Designing a nanobody against a BetR domain protein

The target was a BetR domain protein from Occultella, possibly a single domain of a longer chain. The binder was a nanobody (VHH) of 121 residues. All structures and binding outcomes here were computed, and none was measured.

Target sequence: MDEDSEARAVDATVTATVRGLAHSRRVTSASLAQLCGIGTSQMTARLNGRASWKLREVVLLARYFQVSLDDLVSGNVSLAPRPKR

Starting nanobody: QVQLQESGGGVVGPGGSLRLACAFSGRTSSIPIIAWFRQTPGEERDFVAAINWRLGFAAYGDFVEGRFTITRDNAKNTVNLQMNFLKPEDTADYYCAAIDSSRGGSRFDYWGQGTQVTVSS

Computed backbone of the complex, before any changes:
């Protein structure tokens, strides 16, 4: 697998996972953009696979969704509820 | 420990459709990502689509341009790739692959043997 194709696959795992977490927690793309400190068109490009995620954005998303960086990058997340409140 | 088997490849005319399936079995509880790649002879593999198995959401390579859809079937432990509006450029061996999160997370640890898609002119 060439490096560019592998990088797109890794980027895509983040995209698929973020889309799923956002859907399940009812987070809009506009809210994701605000969270990451980028414009809404820039967030749309990430979510549609037209632009790569930056490391800073992945860090902020991992913190927001309360998952480790490894879990976010590998897609190893679940919808199991954490202790409520 | 995980086995992947593709099916559904074949020969189709330009503009046609095919539906590929990837059945996976074995110790699958640590598999969060299933993806499709493709390869033409003499070239490196290229990324096509990925789905988060647990969440059911997907992402695509840019050349797909809405023509392909990856979906999961939890009951059958399969991931499908619906390919529409096929072009001669889509001719390739198509492989499914999986990330095993227990093995460090961001590499594709398991690969199928591939299924050939040929779009004749």
């Amino acid at each position: 697998m060439d490096e560019d194709s592998e990088a797109r696959a890794v980027d895509a795992t983040v995209t698929a996972t973020v889309r799923g977490l956002a859907h399940s927690r009812r987070v809009t793309s506009a809210s994701l953009a605000q969270l990451c400190g980028i414009g809404t068109s820039q967030m749309t490009a990430r979510l549609n696979g037209r632009a790569s995620w930056k490391l800073r954005e992945v860090v902020l998303l991992a913190r927001y969704f309360q998952v480790s960086l490894d879990d976010l990058v590998s897609g190893n997340v679940s919808l199991a509820p954490r202790p409520k409140r | 420990q995980v086995q992947l088997q593709e099916s559904g490849g074949g020969v189709v005319g330009p503009g046609g459709s095919l539906r590929l399936a990837c059945a996976f079995s074995g110790r699958t509880s640590s598999i969060p990502i299933i993806a499709w790649f493709r390869q033409t002879p003499g070239e490196e593999r290229d990324f096509v689509a990925a789905i988060n198995w647990r969440l059911g959401f997907a992402a695509y390579g840019d050349f797909v341009e809405g023509r392909f859809t990856i979906t999961r079937d939890n009951a059958k432990n399969t991931v499908n790739l619906q390919m529409n509006f096929l072009k001669p450029e889509d001719t390739a061996d198509y492989y499914c692959a999986a990330i095993d999160s227990s093995r460090g997370g961001s590499r594709f640890d398991y690969w199928g043997q591939g299924t050939q898609v040929t779009v004749s002119s």

Residues are numbered sequentially along each chain, not by an antibody scheme. The site combined the target's N-terminal helix, through His23, with a largely looped stretch around Gly75 to Leu79. The nanobody met both with CDR1, CDR2 and CDR3, while its framework lay against the start of the helix. Each step made one substitution in the incumbent, the best nanobody so far.

1. Asn52→Leu was assessed, and the binder was predicted to underperform the incumbent by a wide margin. In CDR2, Asn52 had hydrogen-bonded to the target's Thr17 and Gly75 backbone, linking helix and loop. Leucine rested against the target's Ala16 and Gly75 but could form neither bond. The binder's Leu55 and Ile33 also lost contacts, although its Pro32 gained one. The amide probably anchored this region.

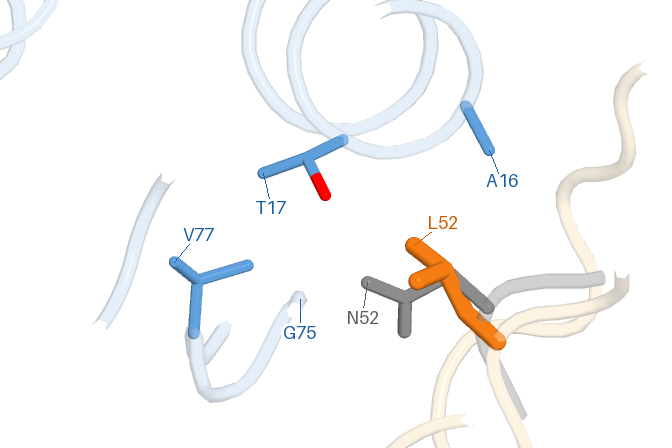
Asn52→Leu beside target Ala16, Thr17, Gly75 and Val77, with the old side chain gray, the new one orange and target residues blue. Each close-up shows one of several predicted models, with close polar atoms joined by dashes; the text goes by what most predictions agree on, which may be fewer bonds.

2. The Phe108→Tyr variant seemed, by prediction, to bind about as strongly as the incumbent, and was not kept. This CDR3 phenylalanine had lain against the target's Ala9, whereas tyrosine only grazed Ala9 and Thr13. Meanwhile the binder's Trp111 reached the target's Met1. The added hydroxyl found no evident partner.

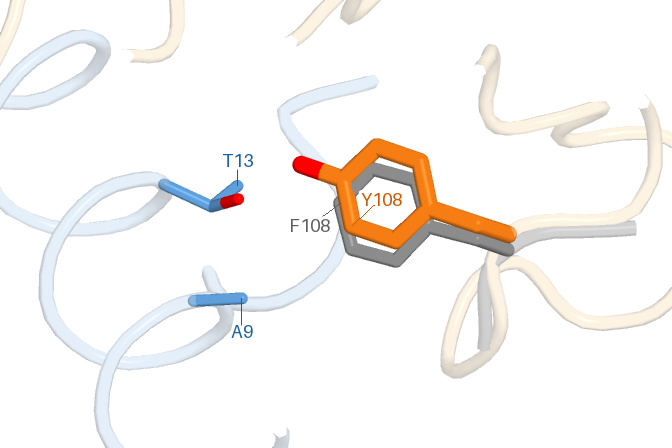
Phe108→Tyr with target Ala9 and Thr13.

3. Arg54→Gln brought a predicted loss in affinity. The CDR2 arginine had hydrogen-bonded to the target's Asn76. Glutamine, shorter and uncharged, merely brushed the target's Val77 and Ser78. Being polar was apparently not enough without arginine's reach.

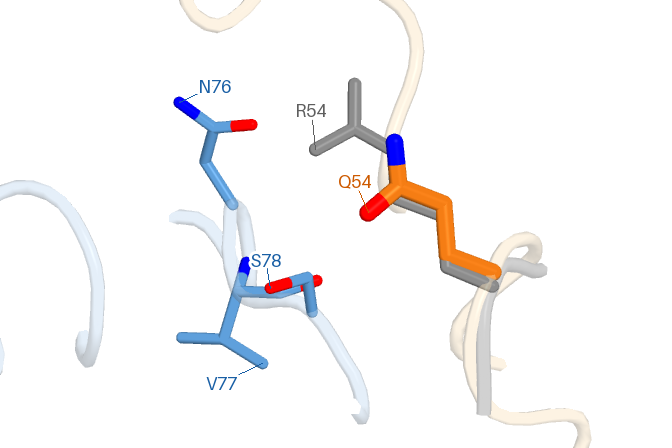
Arg54→Gln with target Asn76, Val77 and Ser78.

4. Per the model, Ala50→Phe probably lowered affinity sharply. The CDR2 alanine had made no consistent contact with the target, and the variant could not be placed reliably. A large ring may not have fitted beside the helix, but no contacts were available to confirm this.

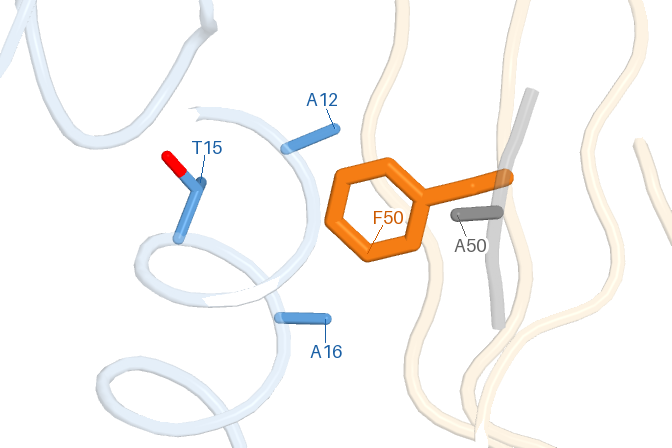
Ala50→Phe with target Ala12, Thr15 and Ala16.

5. With Asn52→Pro, the binder was predicted to fall far short of the incumbent. No dependable binding arrangement emerged. Proline could not replace the hydrogen bonds to the target's Thr17 and Gly75, and its rigid ring may also have distorted CDR2.

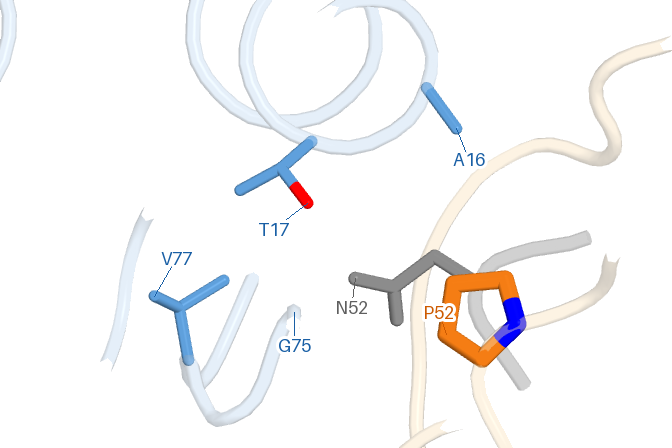
Asn52→Pro with target Ala16, Thr17, Gly75 and Val77.

6. The Ile99→Phe variant appeared in the model to bind much less strongly than the incumbent. The CDR3 isoleucine had lightly touched the target's Thr13 and Ser74, and phenylalanine pressed more fully against Ser74. The contacts did not explain the loss, though crowding was possible.

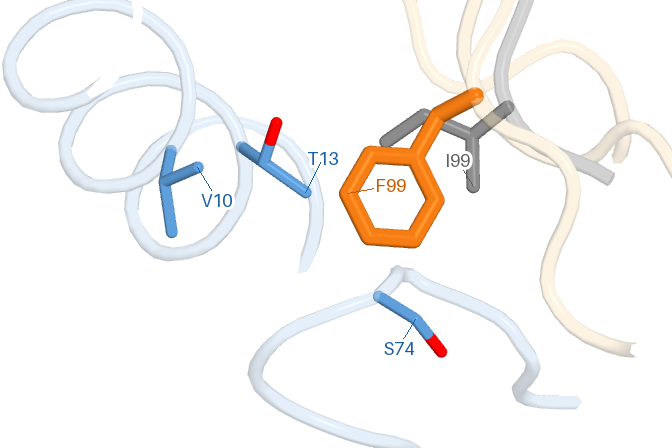
Ile99→Phe with target Val10, Thr13 and Ser74.

7. For Phe57→Val, the computed result was a loss in affinity. This CDR2 ring had covered the target's Arg19, Gly20 and His23. Glycine, having no side chain, leaves a flat patch on a helix that can suit a ring. Valine touched the target's Ala16 and Gly20 but missed Arg19 and His23, suggesting that it covered too little.

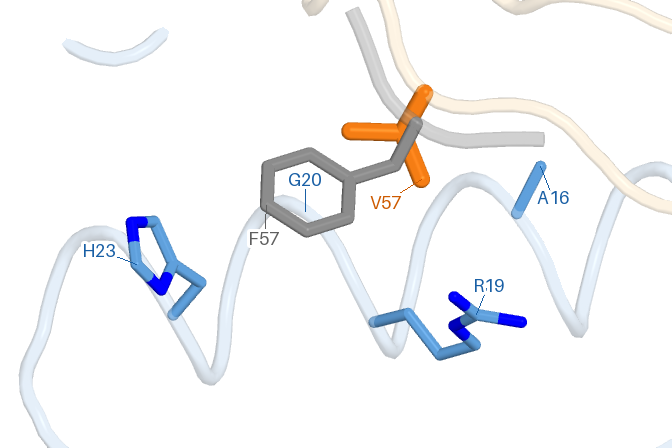
Phe57→Val with target Ala16, Arg19, Gly20 and His23.

8. According to the model, Leu55→Trp probably weakened binding. The CDR2 leucine had nestled among the target's Thr17, Gly20, Val77 and Leu79, and tryptophan retained only Leu79. The binder's Asn52 lost its bond to target Thr17, and its Ile33 left target Gly75. The indole seemed too bulky to sit between helix and loop.

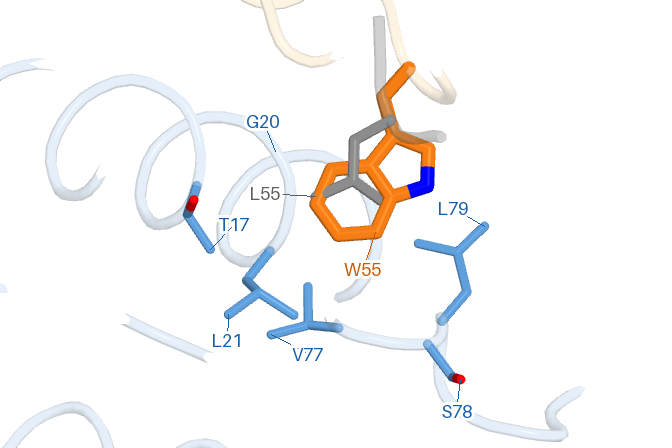
Leu55→Trp with target Thr17, Gly20, Leu21, Val77, Ser78 and Leu79.

9. On assessment of Asn52→Ala, the binder was expected to perform far below the incumbent. Alanine only skimmed the target's Ala16, and the hydrogen bonds were gone. Since a small side chain fared as badly as leucine and proline, the missing amide was the likeliest common cause.

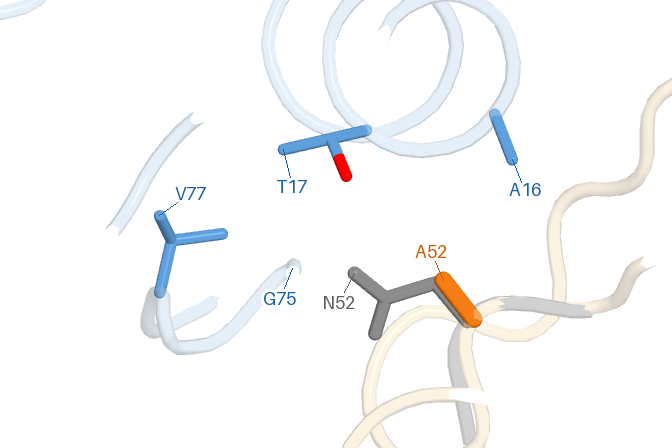
Asn52→Ala with target Ala16, Thr17, Gly75 and Val77.

10. The Phe57→Trp variant seemed to bind less strongly than the incumbent in the prediction. Tryptophan met the same target residues as phenylalanine: Arg19, Gly20 and His23. The contacts therefore offered no explanation, but a larger aromatic ring was evidently no substitute.

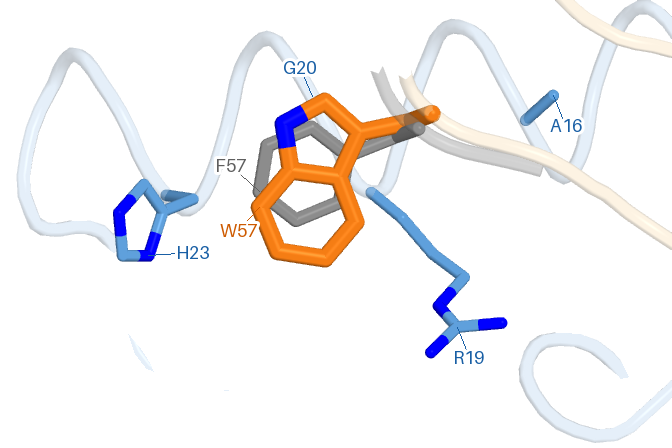
Phe57→Trp with target Ala16, Arg19, Gly20 and His23.

11. Phe57→Ile gave a large predicted loss in affinity. Like valine, isoleucine lay against the target's Ala16 and Gly20 and abandoned Arg19 and His23. The binder's Leu55 also lost contact with target Thr17, which may explain why the loss exceeded valine's.

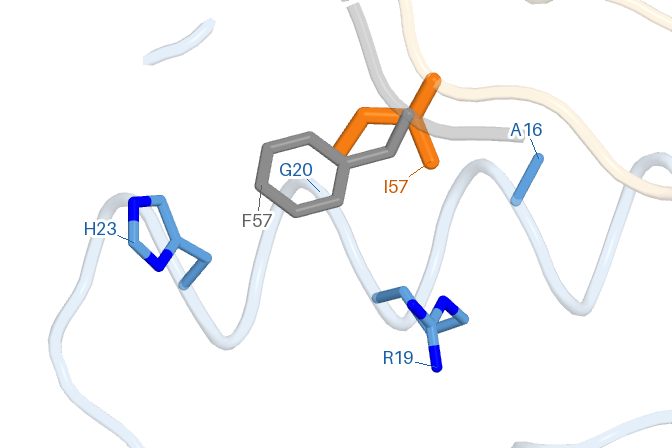
Phe57→Ile with target Ala16, Arg19, Gly20 and His23.

12. Per the model, Ser101→Arg probably left affinity about the same, so it was not adopted. The CDR3 serine had touched the target's Asn76. Arginine kept that contact, reached the target's Asp70 and formed a salt bridge with its Asp71. The cost of desolvating the charges and ordering a flexible side chain may have cancelled the benefit.

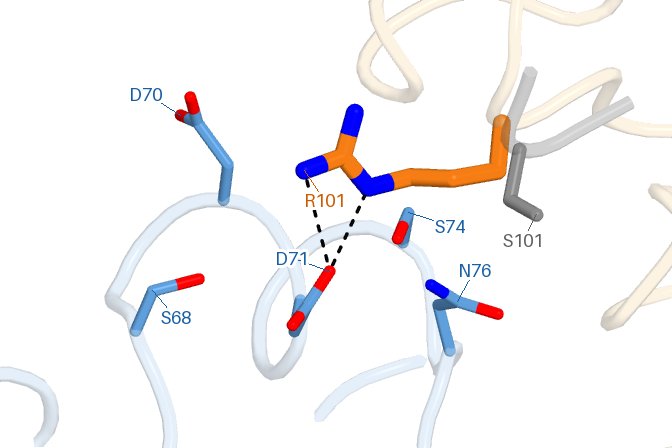
Ser101→Arg with target Ser68, Asp70, Asp71, Ser74 and Asn76.

13. Gly105→Asn was assessed, and the binder was predicted to outperform the incumbent. The CDR3 glycine had grazed the target's Ser74, while asparagine made no lasting contact. Its neighbor Ser106, however, now settled against the target's Val73. The benefit may have been indirect, through the shape of the loop. This variant became the incumbent.

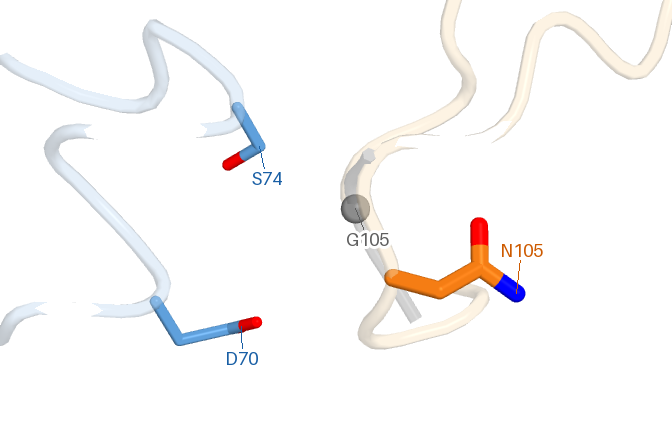
Gly105→Asn with target Asp70 and Ser74.

14. The Ile33→Val variant, which also carried Asn105, appeared in the model to bind more strongly than the incumbent. The CDR1 isoleucine had contacted the target's Thr13 and Gly75, and valine kept only Thr13. Elsewhere, the binder's Phe108 and Trp111 both gained contact with the target's Glu6. Removing a methyl group perhaps let the nanobody seat better along the helix. This variant became the incumbent.

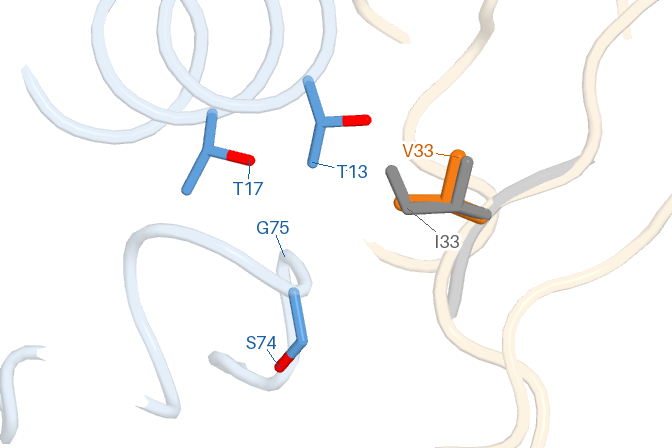
Ile33→Val with target Thr13, Thr17, Ser74 and Gly75.

15. For Phe57→Leu, the prediction was a steep drop in affinity. The variant could not be positioned with confidence, so nothing showed what replaced the ring over the target's Arg19, Gly20 and His23. Taken with valine, isoleucine and tryptophan, this suggested that the patch favored phenylalanine's particular size and flatness.

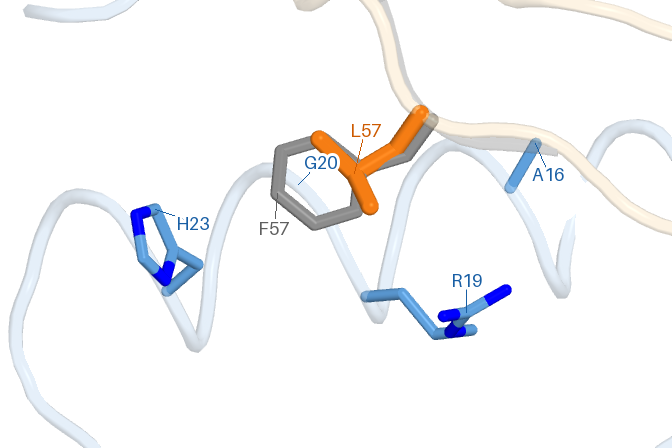
Phe57→Leu with target Ala16, Arg19, Gly20 and His23.

16. By the model's account, Leu55→Tyr probably lowered affinity greatly. Tyrosine leaned on the target's Leu79 and hydrogen-bonded to its backbone, but gave up Thr17, Gly20 and Val77. The binder's Phe57 also reached target Leu79. However, hydrogen bonds vanished from binder Asn52 to target Thr17, from binder Arg54 to target Asn76, and from the binder's Ala58 backbone to target Arg19. As with tryptophan, a large ring seemed to unseat CDR2.

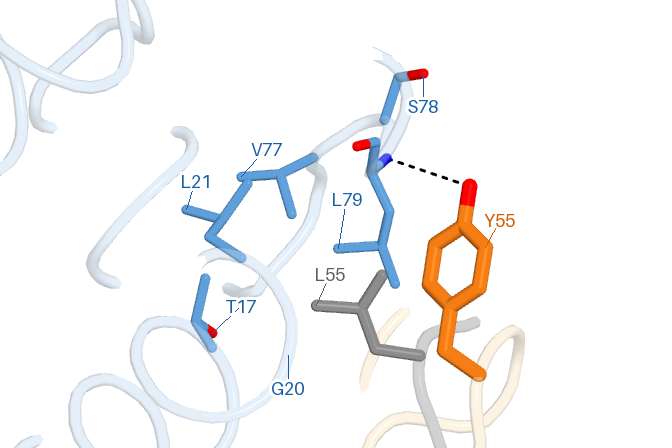
Leu55→Tyr with target Thr17, Gly20, Leu21, Val77, Ser78 and Leu79.

The best design overall came from step 14 and carried Gly105→Asn and Ile33→Val. It was predicted to bind better than the starting nanobody, with a confidently modelled interface.

Final nanobody: QVQLQESGGGVVGPGGSLRLACAFSGRTSSIPVIAWFRQTPGEERDFVAAINWRLGFAAYGDFVEGRFTITRDNAKNTVNLQMNFLKPEDTADYYCAAIDSSRGNSRFDYWGQGTQVTVSS

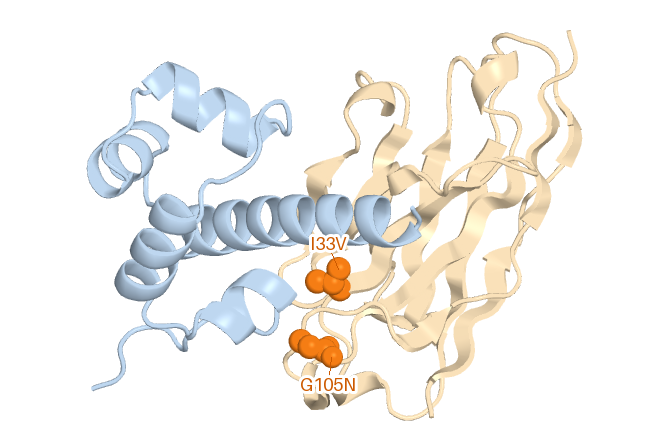
The whole final complex, with the target pale blue, the binder pale orange and the side chains that differ from the start as orange spheres.

The predictions favored a binder whose CDR2 spanned the target's helix and loop. They called for asparagine at position 52 to hydrogen-bond with target Thr17 and Gly75, and arginine at 54 to reach target Asn76. They preferred a compact aliphatic leucine at 55, among target Thr17, Gly20, Val77 and Leu79, and phenylalanine at 57, over target Arg19, Gly20 and His23. Around this core they favored valine at 33 and asparagine at 105, both apparently acting indirectly. Tyrosine at 108 and arginine at 101 were tolerated without gain.

In the final model, the binder's framework Phe37 and Phe47 also lay along the helix, Arg45 formed salt bridges with target Asp2 and Glu6, and Asp46 paired with target Arg8, though no step tested these positions. The predictions argued against losing the amide at 52, putting large rings at 50, 55 or 99, or replacing Phe57 with either an aliphatic side chain or a bigger ring.